A phenylalanine on a loop of the target, together with a nearby methionine and isoleucines, makes an oily patch bordered by acidic side chains and an exposed strand edge. The target is a bacterial putative restriction endonuclease domain-containing protein, and the binder was a 65-residue helical minibinder. All structures and binding effects here are model predictions, and experiments might show something different.

Target sequence: MGGNMTTEPSHRHFTVSDYHQMAETGILSEDDRVELIDGEIVEMNPIGGRHVTCVSGINRRLVQYLGNSATVNIQSPVQFGEYQEPEPDIAVIQTRDYGDDLPAPEDVILLIEVSDTSLTYDRGTKLPIYARAGIAECWIVDVPGQAIERHTNPIDDRYGLSLRAGRGEEIESTVVPGLRFMVDDVLG

Starting binder: HRRNFIRTLDDLFDRLIDRAIRRIRAKNEDGISDEDFRWYYRRFVGIFGDDRMFLLYRRLKNYRR

Structure prediction before any mutation:
Amino acid sequence: MGGNMTTEPSHRHFTVSDYHQMAETGILSEDDRVELIDGEIVEMNPIGGRHVTCVSGINRRLVQYLGNSATVNIQSPVQFGEYQEPEPDIAVIQTRDYGDDLPAPEDVILLIEVSDTSLTYDRGTKLPIYARAGIAECWIVDVPGQAIERHTNPIDDRYGLSLRAGRGEEIESTVVPGLRFMVDDVLG
Amino acid sequence: HRRNFIRTLDDLFDRLIDRAIRRIRAKNEDGISDEDFRWYYRRFVGIFGDDRMFLLYRRLKNYRR
Repeated sequence: MGGNMTTEPSHRHFTVSDYHQMAETGILSEDDRVELIDGEIVEMNPIGGRHVTCVSGINRRLVQYLGNSATVNIQSPVQFGEYQEPEPDIAVIQTRDYGDDLPAPEDVILLIEVSDTSLTYDRGTKLPIYARAGIAECWIVDVPGQAIERHTNPIDDRYGLSLRAGRGEEIESTVVPGLRFMVDDVLG
Repeated sequence: HRRNFIRTLDDLFDRLIDRAIRRIRAKNEDGISDEDFRWYYRRFVGIFGDDRMFLLYRRLKNYRR
């Protein structure tokens, strides 16, 4: 009998390998809306019509603007090390053949989170993970607050520069040349 | 706005038990076979630990008795 017979950690740090094993065997199914955050399997908030509309509109604009210059992934995982597999609402990534791999931090150009009921989680949990991974630019679309935040200059687990644009204003990317959105067009 | 549940080791283990039960029923057996238990053990002992894995075995060895 090997191993510790009395180990009972309440916060086991699952690896990406553990996470995939549970998905492969059906312990986690396609109906589970989960992501792996700091080794914990976290259930994502339910999404509503405003979230769907924002994501769809941003996706349409990005695909039209980017053409073949980059790939737009929607609600798809990225792998940021052994303990992080978040599912950003929108990820602009370098176009290449990933094979069986997920995009890594160096593949990510821009992340966008649409926060209708998840603002505290997106600001307090996901942004620090993205900053620590070195993601140069992340947006939060604050649906209740009717604004878009642009976060840049990642240093450790924080973004050193943040902008907020409300209705009637534009927001422009620093990492995708010429990409800009009217806030009103994103929020509808 | 605070709707984020963390899936606990216990919750995930209960799902493993449920899957094992479904397999026992699908095979029309009285309990988990030693072969099936070894398959689960090899894959999941690193995740759930010996105590939970042997609990699964004890609970399901004679599941239909």

Each candidate was made from the best design so far, called the parent sequence.

The first candidate combined Arg7Lys and Ile47Val. Binder Arg7, in the opening loop, formed salt bridges with target Asp32 and Glu43, while Ile47, in the second helix, rested on target Phe14 and Asp18. Predicted binding was about the same, and the parent sequence stayed. Lysine kept the Glu43 bridge but not the Asp32 one, and valine still covered the patch, so these conservative swaps probably preserved what mattered.

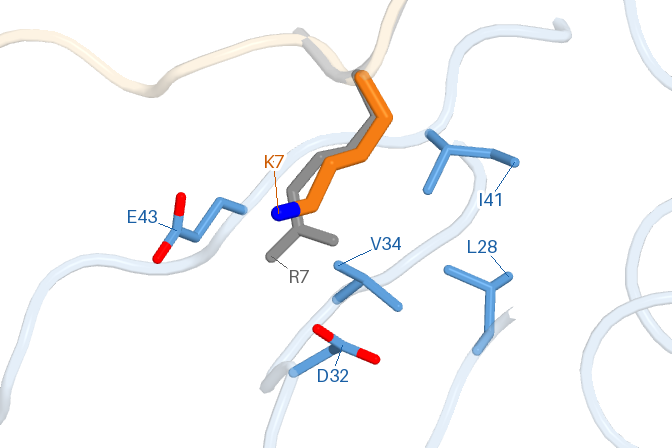
Arg7Lys, with the old side chain in gray, the new one in orange, and target residues including Asp32 and Glu43 in blue. In every panel, a dashed line is a polar contact in that particular model; the discussion ignores those that don't recur across predictions.

Next came Phe5Gly and Arg19Ala. Loop residue Phe5 shared a backbone hydrogen bond with target Glu43, and Arg19, in the first helix, lay against target Thr25, Gly26 and Ile27. Predicted affinity rose, and this became the parent sequence. Glycine kept the backbone bond, which needs no side chain, while alanine only grazed the target. Binder Asn4 lost a hydrogen bond, but Arg22 gained one to the target's Gly26 backbone, and Ile47 reached target Met22. Shedding bulk may have let the binder settle better, though neither edit can be credited alone.

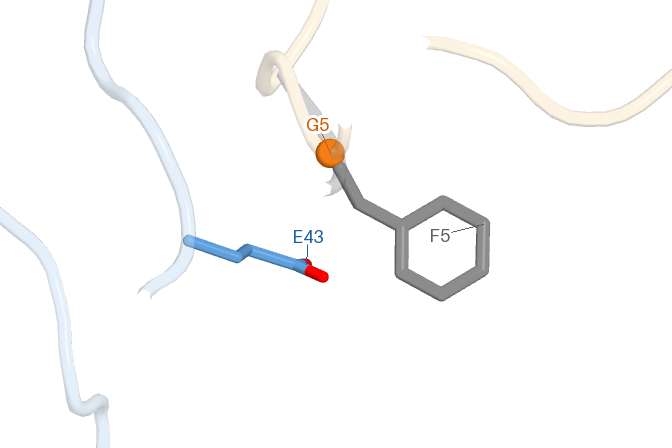
Phe5Gly beside target Glu43.

Ile6Ala and Leu12Phe altered a loop residue touching target Glu40 and a first-helix leucine nestled among target Phe14, Met22, Ile27 and Ile41. Predicted binding was weaker. The ring also reached target Leu28, but binder Arg7 lost its packing and backbone bond with target Ile41. The larger side chain may have crowded the loop away from the strand.

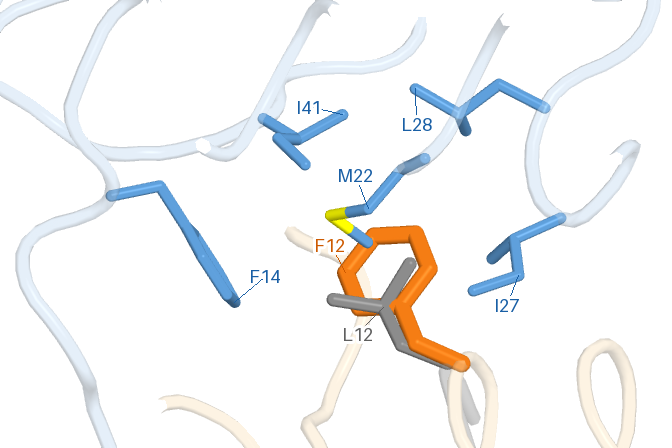
Leu12Phe among target Phe14, Met22, Ile27, Leu28 and Ile41.

Thr8Tyr and Leu9Tyr sat where the loop enters the first helix. Thr8 had no lasting target contact, whereas Leu9 leaned on target Phe14. The pair was computed to be unfavorable. Tyr8 found no partner, while Tyr9 kept Phe14 and added target His11 and Arg12, hydrogen bonding to the latter's backbone. These added contacts do not explain the decline.

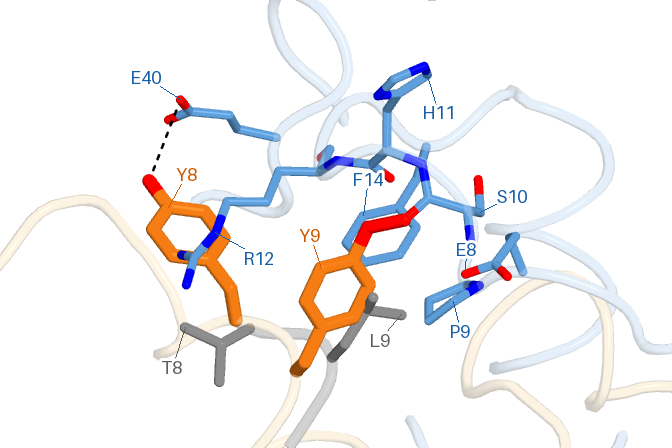
Leu9Tyr and Thr8Tyr near target His11, Arg12 and Phe14.

Another candidate paired Ile47Phe with Arg52Gly. Ile47 lay on target Phe14, Asp18 and Met22, and Arg52, in the third helix, did not engage the target. Predicted affinity fell sharply. Phe47 retained those neighbors and added target Arg12, so lost contacts were not the evident cause. The ring may have fitted poorly, or the flexible glycine may have destabilized its helix.

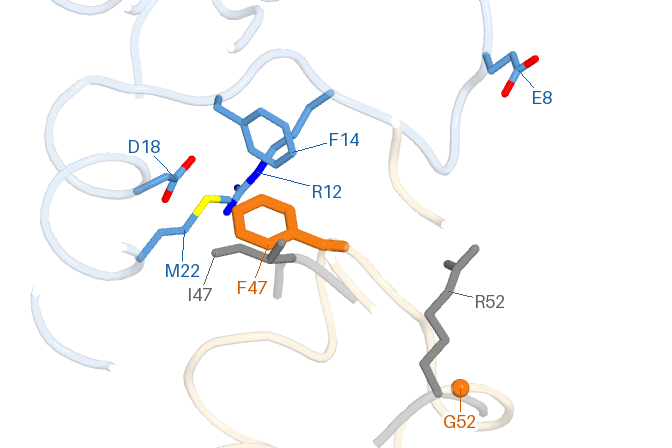
Ile47Phe and Arg52Gly, shown with target Arg12, Phe14, Asp18 and Met22.

Thr8Gln changed the unengaged loop threonine, and Leu16Ile a first-helix residue resting on target Ile27. Together they were expected to reduce affinity greatly. The binder could not be placed reliably, leaving no new contacts to read. Isoleucine branches closer to the backbone than leucine, which might have disturbed both the helix and its fit, but the edits were not separated.

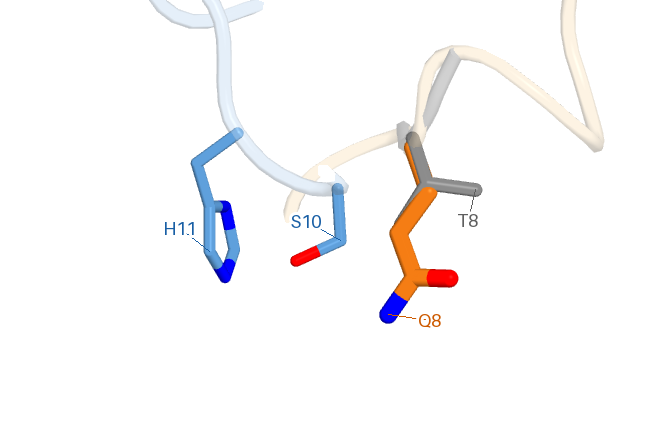
Thr8Gln near target Ser10 and His11.

Arg3Lys came with Arg15Met. Loop residue Arg3 had no regular partner in the parent sequence. Arg15, in the first helix, lay against target Ile27, hydrogen bonded to its backbone and formed a salt bridge with target Asp32. Predicted binding was much weaker. Lys3 merely brushed target Asn45, and Met15 kept only the Ile27 packing. Methionine can mimic arginine's greasy stem but not its charged tip, which likely explains the loss.

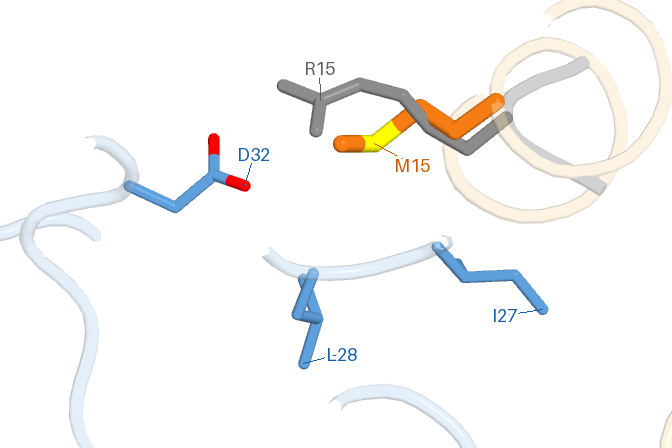
Arg15Met beside target Ile27, Leu28 and Asp32.

Leu12Trp and Arg22Ser replaced the leucine in the oily patch and the first-helix arginine bonded to the target's Gly26 backbone. Predicted affinity was lower. Serine let go of the target, and tryptophan added target Leu28, while binder Arg7 lost its hold on target Ile41 and Asp32. As with phenylalanine, a large ring at position 12 seemed to displace the neighboring loop.

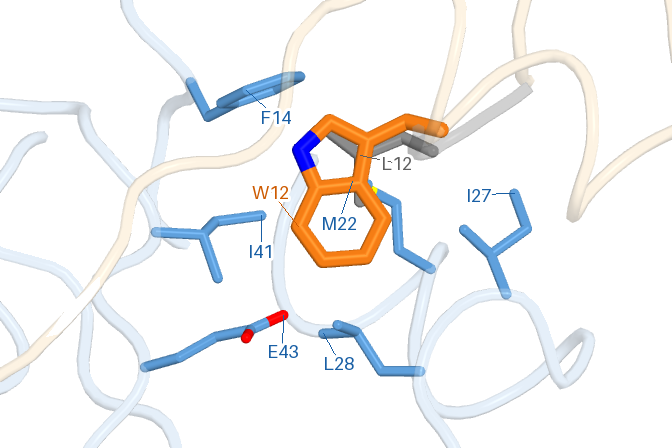
Leu12Trp with target Phe14, Met22, Ile27, Leu28 and Ile41.

Arg7Gly and Arg52Pro changed the loop arginine touching target Asp32, Ile41 and Glu43, along with the unengaged third-helix arginine. This combination was computed to be highly unfavorable, and no dependable bound structure emerged. Glycine leaves no side chain to cover Ile41, and proline tends to break helices, so either could have been responsible.

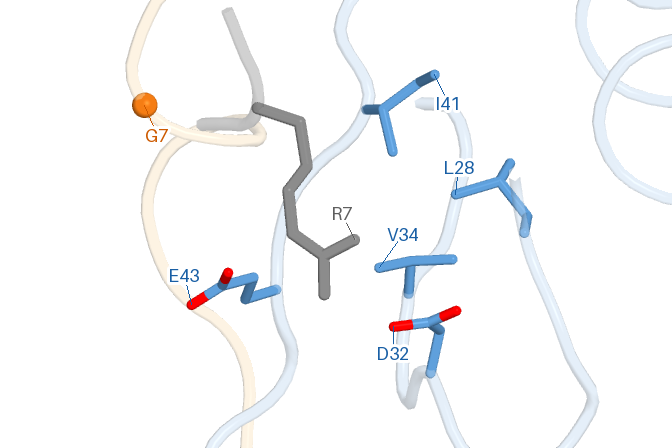
Arg7Gly laid onto the parent sequence's pose, near target Asp32, Ile41 and Glu43.

Ile6Ala and Arg7Lys were then tried together, at the loop positions facing target Glu40 and Ile41, respectively. Predicted affinity was essentially unchanged, and neither was kept. Alanine still touched Glu40, and lysine held on to target Ile41 and Glu43. This tolerance suggests that Leu12Phe was the more costly edit in the earlier pairing with Ile6Ala.

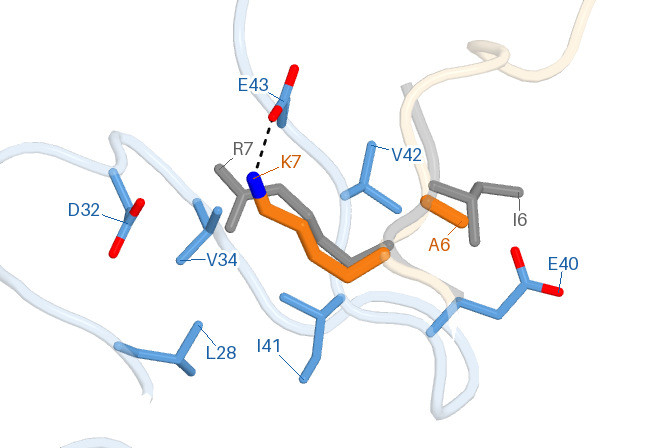
Arg7Lys and Ile6Ala alongside target Asp32, Glu40, Ile41 and Glu43.

Leu12Val shortened the leucine in the oily patch, while Phe48Leu replaced a second-helix ring that skimmed target Ile27. Predicted affinity fell steeply. Val12 kept target Phe14 and Met22 but no longer reached Ile27 or Ile41, and Leu48 had no lasting contact. The binder shifted, with its Ile6 now bonding to the Ile41 backbone and its Gly5 releasing target Glu43. The smaller side chains probably left too little bulk to support the original arrangement.

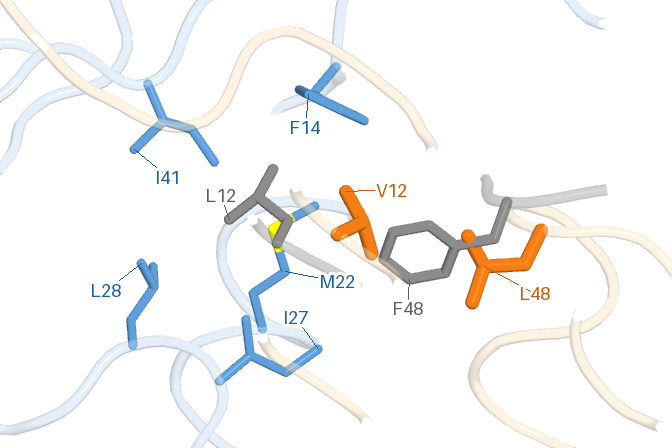
Leu12Val and Phe48Leu with target Phe14, Met22, Ile27 and Ile41.

Leu9Gln and Ile47Lys both replaced residues lying on target Phe14, with Ile47 also touching target Asp18 and Met22. The edits were expected to reduce affinity substantially, and the binder's position became uncertain. Although lysine could in principle pair with Asp18, burying polar groups against an oily surface costs them their water, a plausible reason for the result.

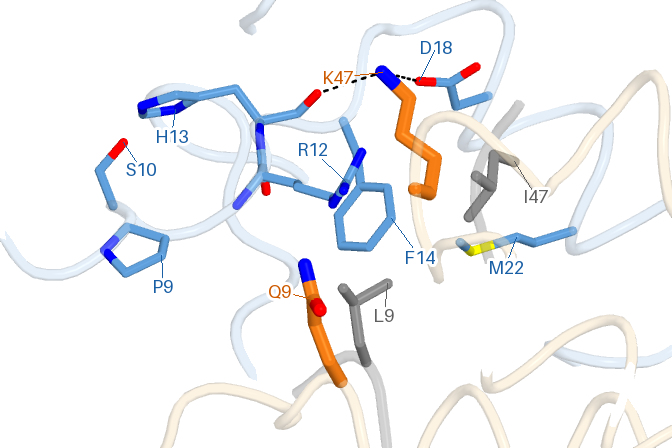
Ile47Lys and Leu9Gln around target Phe14, Asp18 and Met22.

Gly5Ser and Ala19Glu revisited the glycine bonded to target Glu43 and the alanine grazing target Thr25 and Gly26. Predicted binding held about level, so the parent sequence stayed. Serine kept the backbone bond and added packing against Glu43, while glutamate hardly met Thr25. Gains and losses elsewhere may have balanced, and neither position appeared to need one particular side chain.

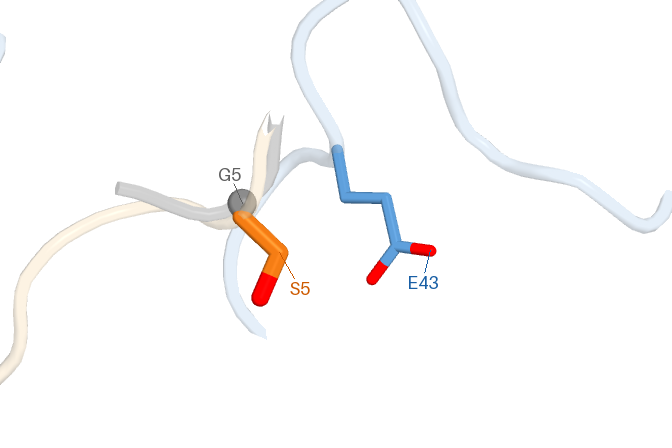
Gly5Ser next to target Glu43.

Leu9Val and Arg15Leu altered the first helix where it met target Phe14 and, farther along, Ile27 and Asp32. This candidate had lower predicted affinity. Valine still touched Phe14 and leucine still touched Ile27, but the salt bridge and hydrogen bond from position 15 were gone. New contacts from binder His1 and Arg2 apparently did not compensate, again pointing to the value of arginine's tip.

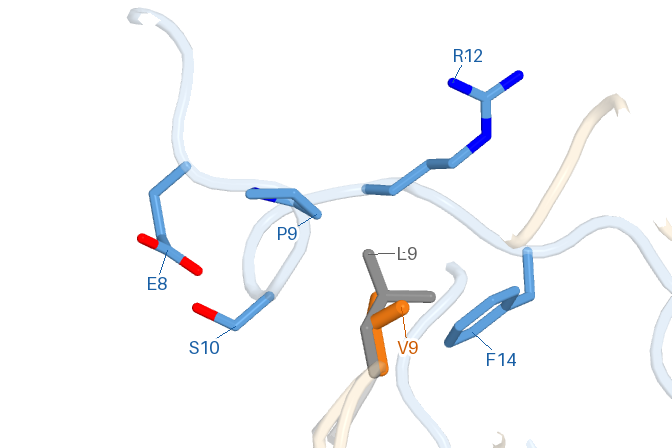
Leu9Val near target Pro9, Arg12 and Phe14.

Arg15Tyr replaced that same arginine, and Gly46Gln a second-helix glycine whose backbone hydrogen bonded to target Arg12. Predicted binding was far weaker. With no trustworthy placement of the binder, the cause is uncertain. Tyrosine cannot supply a positive charge to target Asp32, which fits the other replacements at position 15, though the glutamine may also have contributed.

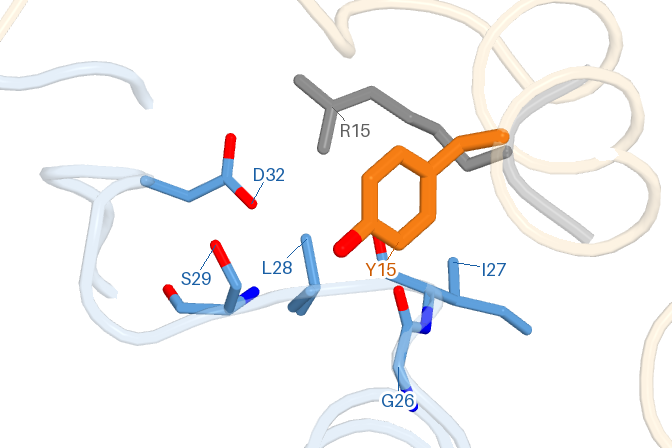
Arg15Tyr laid onto the parent sequence's pose, near target Ile27, Leu28 and Asp32.

Ile6Val and Arg7Tyr changed the loop where Ile6 touched target Glu40 and Arg7 lay over target Ile41, bridging to Asp32 and Glu43. The pair was expected to enhance affinity and was carried forward. Valine kept the Glu40 contact. Tyrosine gave up the salt bridges but preserved the Ile41 backbone bond and spread across target Leu28, Val34 and Ile41, while binder Tyr40 picked up target Thr25. Covering this hydrophobic surface was probably worth more than the salt bridges, although the tyrosine was never tested alone.

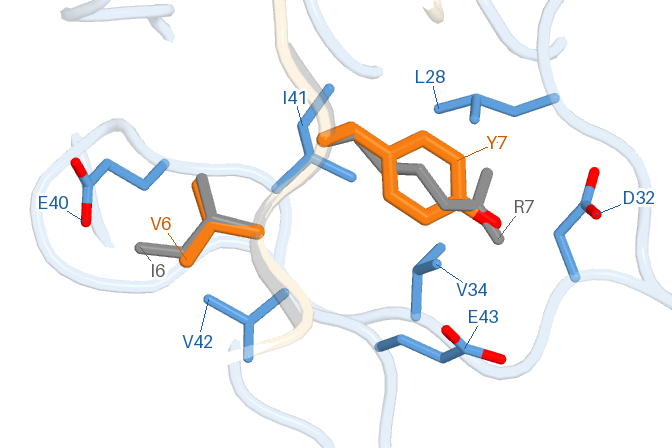
Arg7Tyr and Ile6Val with target Leu28, Val34, Glu40 and Ile41.

That candidate was the best overall. It carried Phe5Gly, Ile6Val, Arg7Tyr and Arg19Ala, with a confidently modelled interface and much stronger predicted binding than the start.

Final binder: HRRNGVYTLDDLFDRLIDAAIRRIRAKNEDGISDEDFRWYYRRFVGIFGDDRMFLLYRRLKNYRR

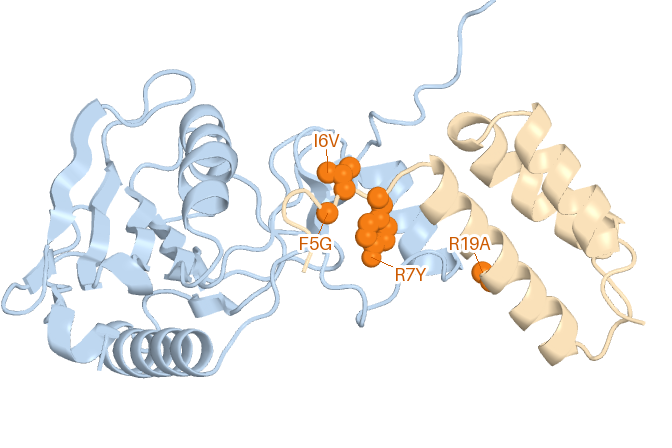
The final complex, with the target in pale blue, the binder in pale orange, and side chains that differ from the start as orange spheres.

Against this target, the predictions favor medium-sized aliphatic side chains on the patch around Phe14, Met22 and Ile27, supplied here by binder Leu9, Leu12, Leu16 and Ile47, with Phe44 alongside. They also favor arginine at binder position 15, where it can both lie on target Ile27 and pair with Asp32. Along the strand edge, they prefer a loop whose backbone bonds to target Ile41 and Glu43, with a small residue at position 5 and a tyrosine at position 7 reaching target Leu28 and Val34. Because edits came in pairs, individual blame is tentative, but the changes to avoid appear to be resizing Leu12, putting bulky rings or polar groups at positions 9 and 47, removing the charge at position 15, and introducing glycine or proline into the third helix.